The binder covers a largely hydrophobic, tyrosine-rich helical surface on a DUF2089 domain-containing protein from Eubacteriales, along with neighboring loops. It is a 79-residue minibinder with two helices.

Target sequence: MNILIEILLCYINIFNIYINYFNLNVDIIDLEVYIIDIKRKEGDRMYQVISSCPVCGKKLKVVKLQCENCDTVIENDFCLSKFDYLSTEDLFFAETFLKCRGNIKEVEKELKISYPTVRSRLDDIIQKLDGNPNVRSNVQSASSSRKKEILNALENGEITPEEALEQMKEN

Starting binder sequence: SPFSDDEERRILRALKRDQQRFKRRLQRDKREFQAELAAAQGDGERVRRLRMNIRAAKNFISQVNELLRATDRELAKLN

Backbone model:
Amino acid sequence: MNILIEILLCYINIFNIYINYFNLNVDIIDLEVYIIDIKRKEGDRMYQVISSCPVCGKKLKVVKLQCENCDTVIENDFCLSKFDYLSTEDLFFAETFLKCRGNIKEVEKELKISYPTVRSRLDDIIQKLDGNPNVRSNVQSASSSRKKEILNALENGEITPEEALEQMKEN
Amino acid sequence: SPFSDDEERRILRALKRDQQRFKRRLQRDKREFQAELAAAQGDGERVRRLRMNIRAAKNFISQVNELLRATDRELAKLN
């Protein structure tokens, strides 16, 4: 999976929605020739569903589904998945994390980011999927910061291994 | 990955330029709607549509900003 292509497709979708919403001519905004060439290579890929109304910003629901094979139309009030409310970048991270089976070192390699960044991104996504306030994020962040301080002190010889272990036992 | 790092860098820079241009267009749209709303009188369908259009422009700007941040993060990975 290539995050560049997902960012591009998301951008094109947003641009098309803008043109349609304001009833504008497609020729008003010029795209770079390089971006146009990528669109041709990817063909008519389906776009990721949008989850927020461009007019009021509130959540969207699904009212119509169509089978690509037999054209059967199914109409009802369907909700979007919690994952559909993640940004394109967050969704890509979540997919990569699952493909790596939660192995943080593999995620670091795959995404070319540091361990603290992997952990921070994961915590943010978990909070978004949970729908809870920032209380969990603050507790997790404070605990992680304290553990780093303890480990740095041990590495620098400021405390003994016994002292480090005792400090980790305290909340 | 079908692209080399140099190809990805060029694509991301082109994408960023287009995103920035589109953002400037959205900001202009928003300002025009706001000016038109300030000149409008009383309640009415036109006032309601202008308020909706301003909200939509703000939401599009927010979405483009998020994409700009994602583009910048990917560029940073390529140095």

All structures and outcomes here are computed, and none has been tested experimentally. Each step mutates the parent sequence, the best design so far. Residues are the binder's unless marked as the target's.

## Step 1

What follows from E to I at position 7, which has no steady contact, and L to A at position 15, which rests against target L8 and Y11?

The variant is far less likely to bind, by the model. No reliable complex emerges, perhaps because alanine leaves a hydrophobic gap, though either mutation could be responsible.

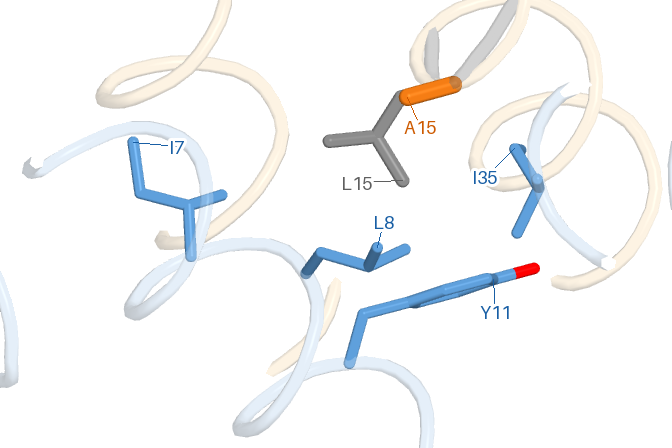
L to A at position 15, overlaid on the parent pose near target L8 and Y11, with old side chains gray, new ones orange and target residues blue. In every panel, a dashed line is a polar contact in that particular model; some don't hold up in repeat predictions, and the text doesn't count them.

## Step 2

A14 has no regular partner, while R55 lies against target V55 and C56. How do A to N at position 14 and R to W at position 55 fare?

Expected affinity falls sharply. The binder's placement becomes uncertain, so contacts cannot explain why, although tryptophan may crowd the target loop.

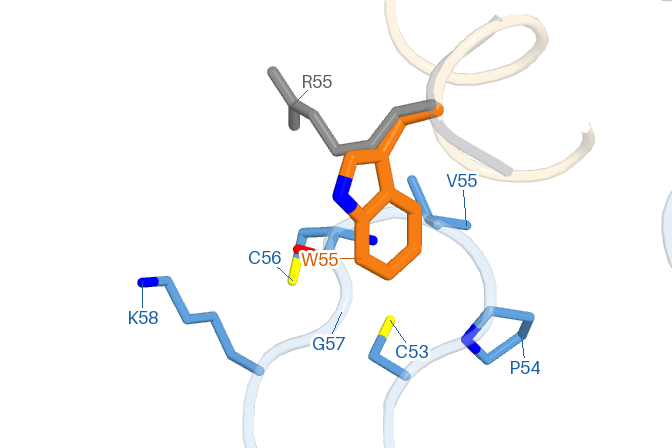
R to W at position 55, overlaid on the parent pose near target V55 and C56.

## Step 3

E8 touches target L4, and T71 grazes target I7. What comes of E to L at position 8 with T to R at position 71?

Binding becomes much less likely, by the model, and no dependable arrangement is found. Arginine may fit poorly beside hydrophobic I7 of the target, but its effect is not isolated.

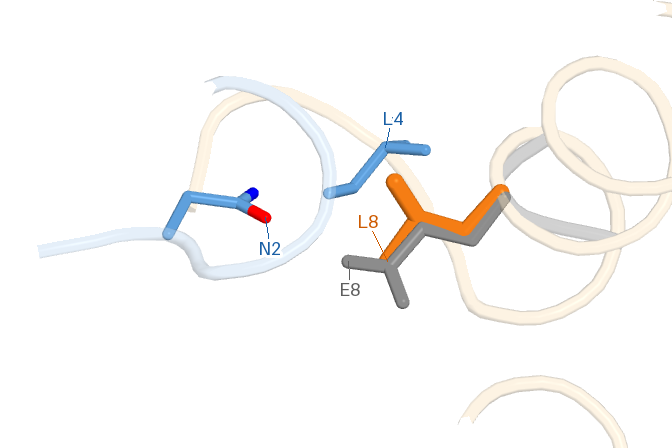
E to L at position 8, overlaid on the parent pose near target N2 and L4.

## Step 4

N53 hydrogen-bonds to target Y21 and touches target F22; E74 meets target I3, near the like-charged target E89. What about N to K at position 53 and E to L at position 74?

The pair is expected to reduce affinity greatly, and the model settles on no trustworthy complex. Lysine's charge may be unwelcome among aromatic rings.

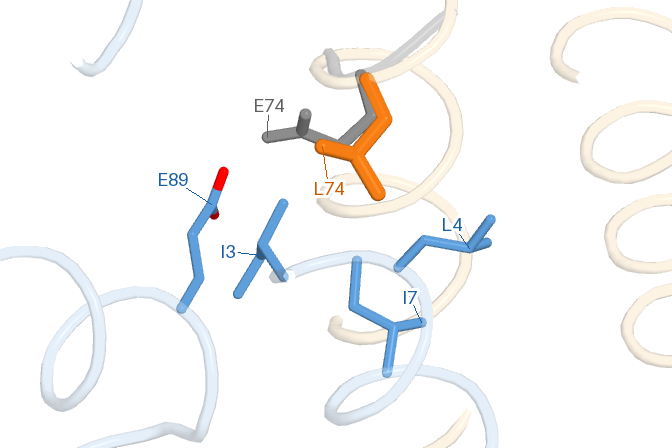
E to L at position 74, overlaid on the parent pose near target I3 and E89.

## Step 5

R10 brushes target Y34, M52 touches target V55, and R55 meets target V55 and C56. What happens with R to Y at position 10, M to L at position 52 and R to E at position 55?

Predicted affinity holds level, and the parent stays. L52 keeps its partner, E55 only skims the loop, and Y10 has no steady contact. Arginine seems dispensable at 55 in this combination.

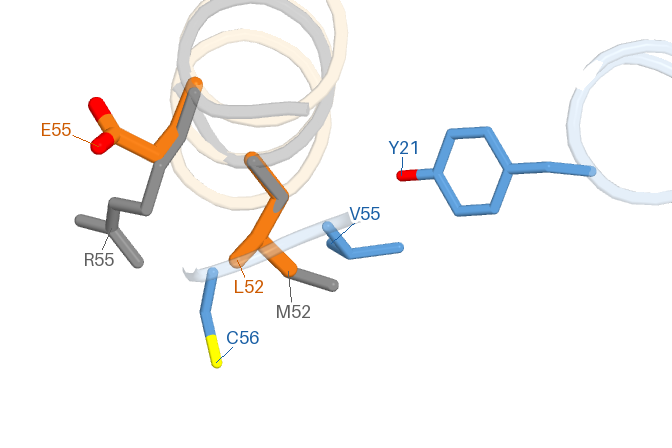
R to E at position 55 and M to L at position 52, near target V55 and C56.

## Step 6

Q19 lies on target Y11, E45 has no steady partner, and Q63 meets target I14. What results from Q to M at position 19, E to A at position 45 and Q to M at position 63?

This design is more likely to bind, by the model, and becomes the parent. M19 keeps target Y11, M63 reaches target P54 as well as I14, and A45 stays off the interface. Flexible, nonpolar methionine plausibly suits these surfaces better than an amide does.

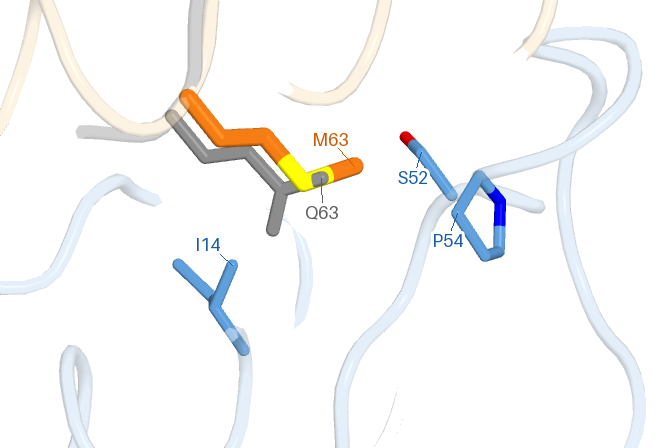
Q to M at position 63, near target I14 and P54.

## Step 7

L12 contacts target L4, and L15 contacts target L8 and Y11. How does the interface take L to V at position 12 and L to I at position 15?

Expected affinity is about unchanged, so neither is kept. V12 retains target L4, while I15 holds target L8 but loses Y11. A sizable aliphatic side chain may suffice at 15.

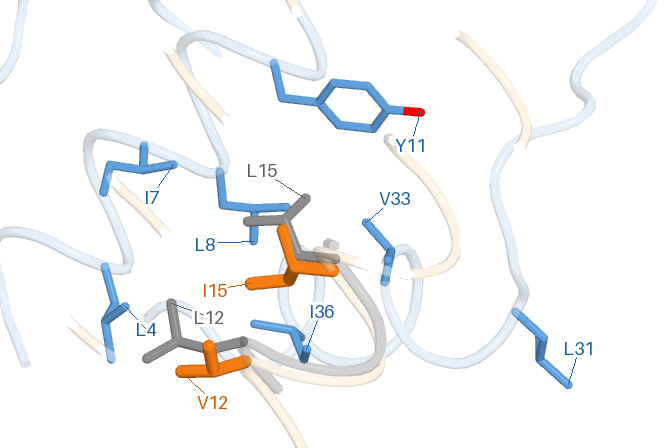
L to I at position 15 and L to V at position 12, near target L4, L8 and Y11.

## Step 8

N53 meets target Y21 and F22, L67 target C10 and Y11, and E74 target I3. Where do N to W at position 53, L to I at position 67 and E to L at position 74 lead?

The variant is about as likely to bind, by the model, and is set aside. W53 trades the hydrogen bond for packing on both rings, I67 keeps its partners, and L74 adds target L4. Since L74 is tolerated here, suspicion for step 4 shifts toward K53.

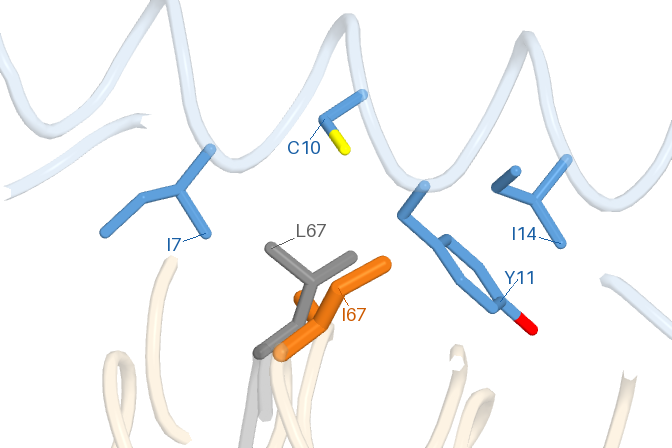
L to I at position 67, near target C10 and Y11.

## Step 9

E8 rests on target L4, and F33 on target F22. What is the effect of E to K at position 8 and F to P at position 33?

Predicted affinity hardly moves, and the parent remains. K8 still touches target L4, suggesting that the side chain's carbon stem matters more than the sign of its charge. P33 loses its contact, which appears expendable.

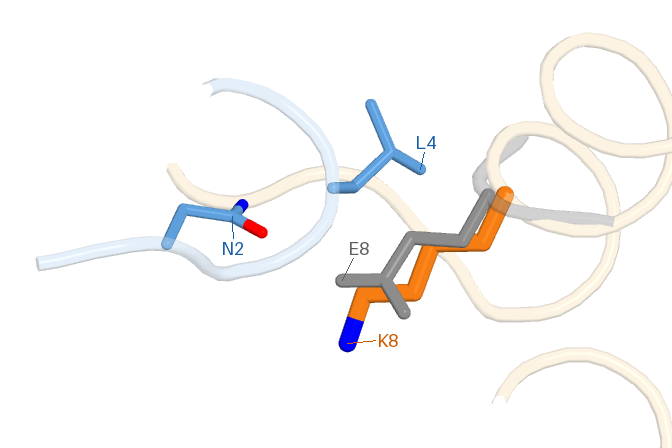
E to K at position 8, near target N2 and L4.

## Step 10

A14 touches target Y34 in this parent, N59 hydrogen-bonds to the backbone of target P54, and L67 meets target C10 and Y11. What of A to L at position 14, N to Y at position 59 and L to V at position 67?

A large drop in affinity is expected, with no reliable placement. Crowding at 14, a lost hydrogen bond at 59 or thinner packing at 67 could each contribute.

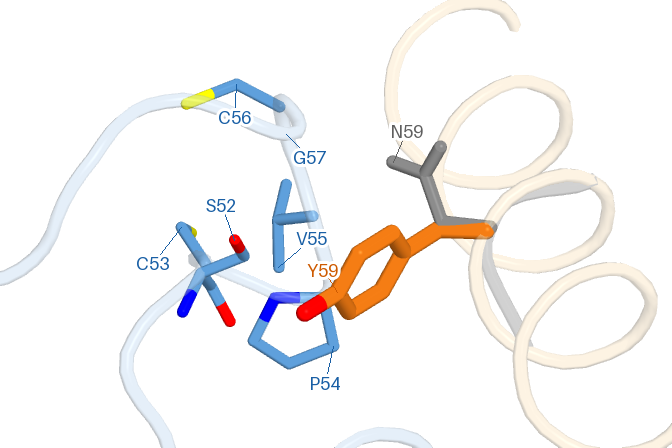
N to Y at position 59, overlaid on the parent pose near target P54 and V55.

## Step 11

R10 grazes target Y34, while M63 spans target I14 and P54. How do R to L at position 10 and M to Q at position 63 compare?

They make binding less likely, by the model. L10 has no steady partner, and Q63 keeps only target I14, consistent with methionine filling this spot better.

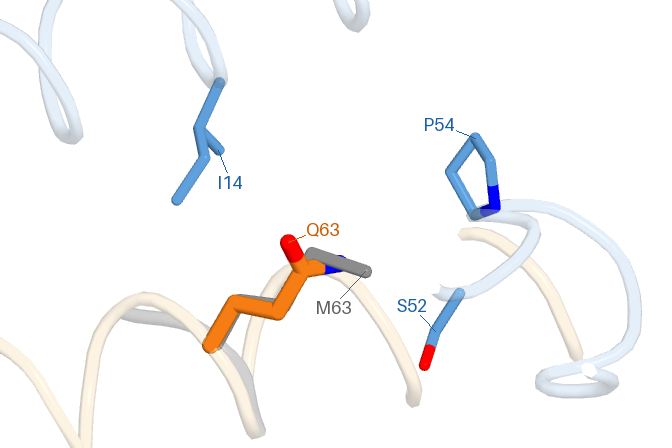
M to Q at position 63, near target I14 and P54.

## Step 12

D18 hydrogen-bonds to target Y11, M63 spans target I14 and P54, and K77 bonds to the backbone of target L111 while touching target K112. What follows D to E at position 18, M to Q at position 63 and K to A at position 77?

Expected affinity drops steeply. E18 keeps a bond to target Y11 and adds packing, but sits near acidic target D30. Q63 bonds to target P54, while N59 lets go of it and A77 loses its partners. These losses, perhaps with charge repulsion, probably outweigh the gains.

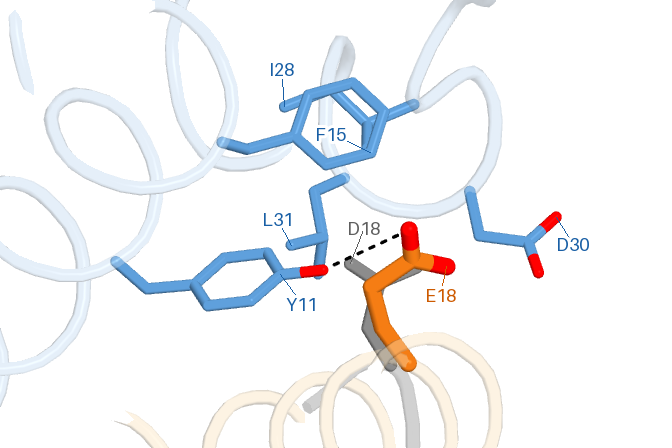
D to E at position 18, near target Y11, I28, D30 and L31.

## Step 13

R55 touches target C56, and K77 holds target L111 and K112. What do R to A at position 55 and K to A at position 77 do?

Together they are expected to reduce affinity. Both alanines only graze the target. Because step 5 tolerated looser contact at 55, losing K77's hydrogen bond is the likelier cause.

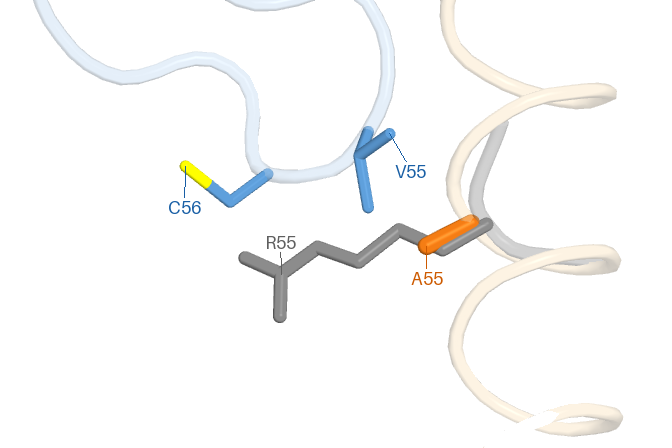
R to A at position 55, near target V55 and C56.

## Step 14

L15 meets target L8 and Y11, F22 nestles among target Y11, F15 and Y18, and R69 has no steady contact. How do L to H at position 15, F to Y at position 22 and R to Y at position 69 turn out?

By the model, binding is far less likely, and the binder finds no dependable position. Adding polar groups at hydrophobic sites 15 and 22 is a plausible cause.

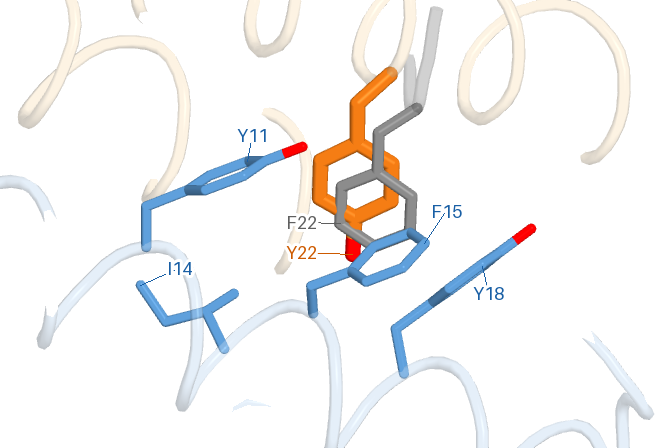
F to Y at position 22, overlaid on the parent pose near target Y11, F15 and Y18.

## Step 15

R21 and R73 form salt bridges with target D30 and E89 respectively, while R69 lacks a partner. What comes of R to I at position 21, R to M at position 69 and R to M at position 73?

Predicted affinity declines. Both bridges disappear, I21 has no steady contact, and the methionines merely brush target E89 and R121. These acidic spots apparently prefer positive partners.

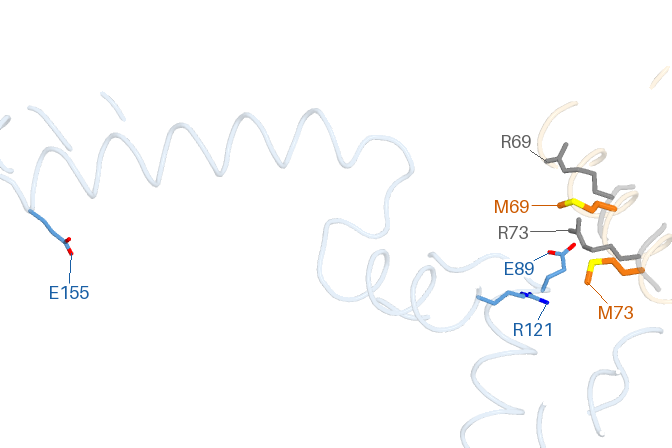
R to M at positions 69 and 73, near target E89 and R121.

## Step 16

Neither V47 nor A57 steadily touches the target. What happens with V to A at position 47 and A to H at position 57?

The pair is expected to enhance affinity and is carried forward. H57 hydrogen-bonds to target Y18 and lies against it and target F22, although N53 loses its bond to target Y21. A47 remains out of contact, so histidine's polar ring is the likelier contributor.

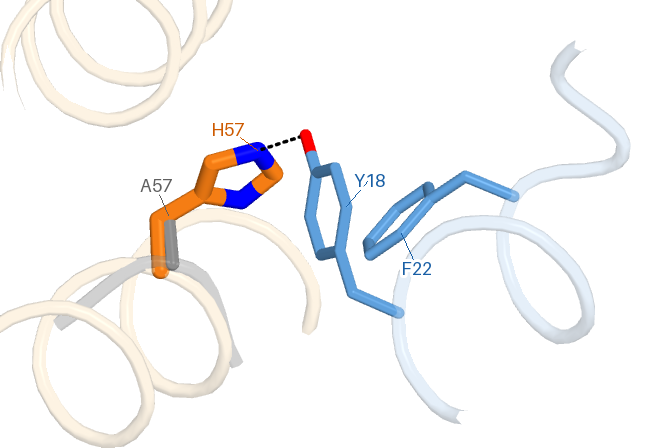
A to H at position 57, near target Y18 and F22.

## Step 17

R10 skims target Y34, and S62 has no regular partner. What results from R to L at position 10 and S to A at position 62?

Binding is more likely, by the model, and both are kept. L10 still only skims target Y34 and A62 makes no steady contact, so the local contacts do not explain the gain. Alanine may stabilize the helix. L10's presence here also points toward Q63 as the liability in step 11.

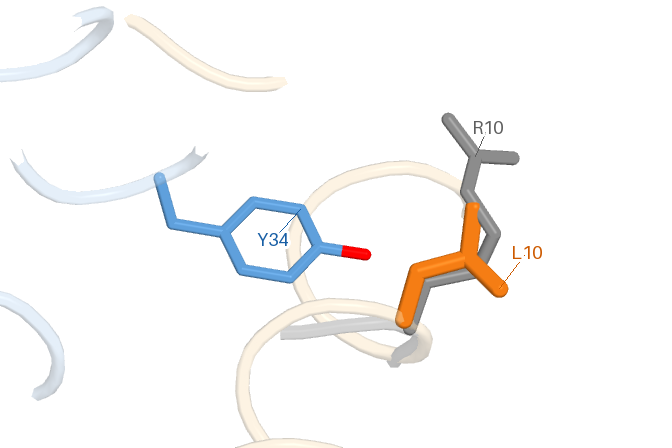
R to L at position 10, near target Y34.

## The overall best design

Step 17 gives the best design, carrying the mutations from steps 6, 16 and 17. It is far more likely to bind than the starting sequence, by the model, and its interface is confidently predicted.

Final binder sequence: SPFSDDEERLILRALKRDMQRFKRRLQRDKREFQAELAAAQGDGARARRLRMNIRAHKNFIAMVNELLRATDRELAKLN

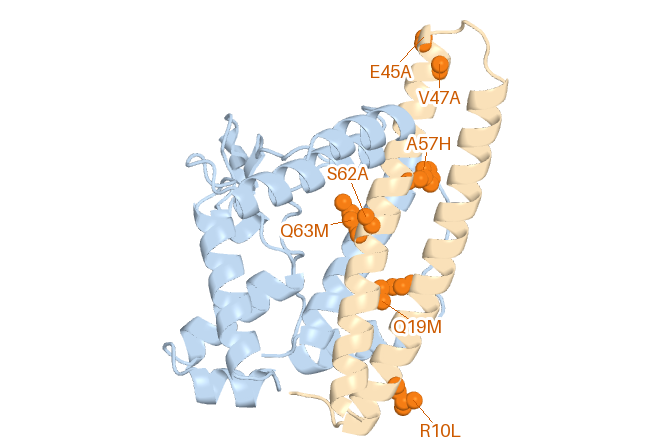
The final complex, with the target pale blue, the binder pale orange and side chains that differ from the start as orange spheres.

## What this target wants

The predictions favor a nonpolar core: leucine or isoleucine at 15 and 67 and methionine at 19 around target L8, C10 and Y11, phenylalanines at 22 and 60 against the target's aromatic helix, and methionine at 63 between target I14 and P54.

Around that core, they favor hydrogen bonds from D18 to target Y11, H57 to target Y18, and N59 and K77 to the target backbone, with arginines facing target D30 and E89.

Designs with alanine or histidine at 15, a larger residue at 14, lysine at 53, glutamine restored at 63, or the loss of K77 or the salt bridges are all predicted to bind less well. Each of these came with other mutations, so the individual cautions remain inferences.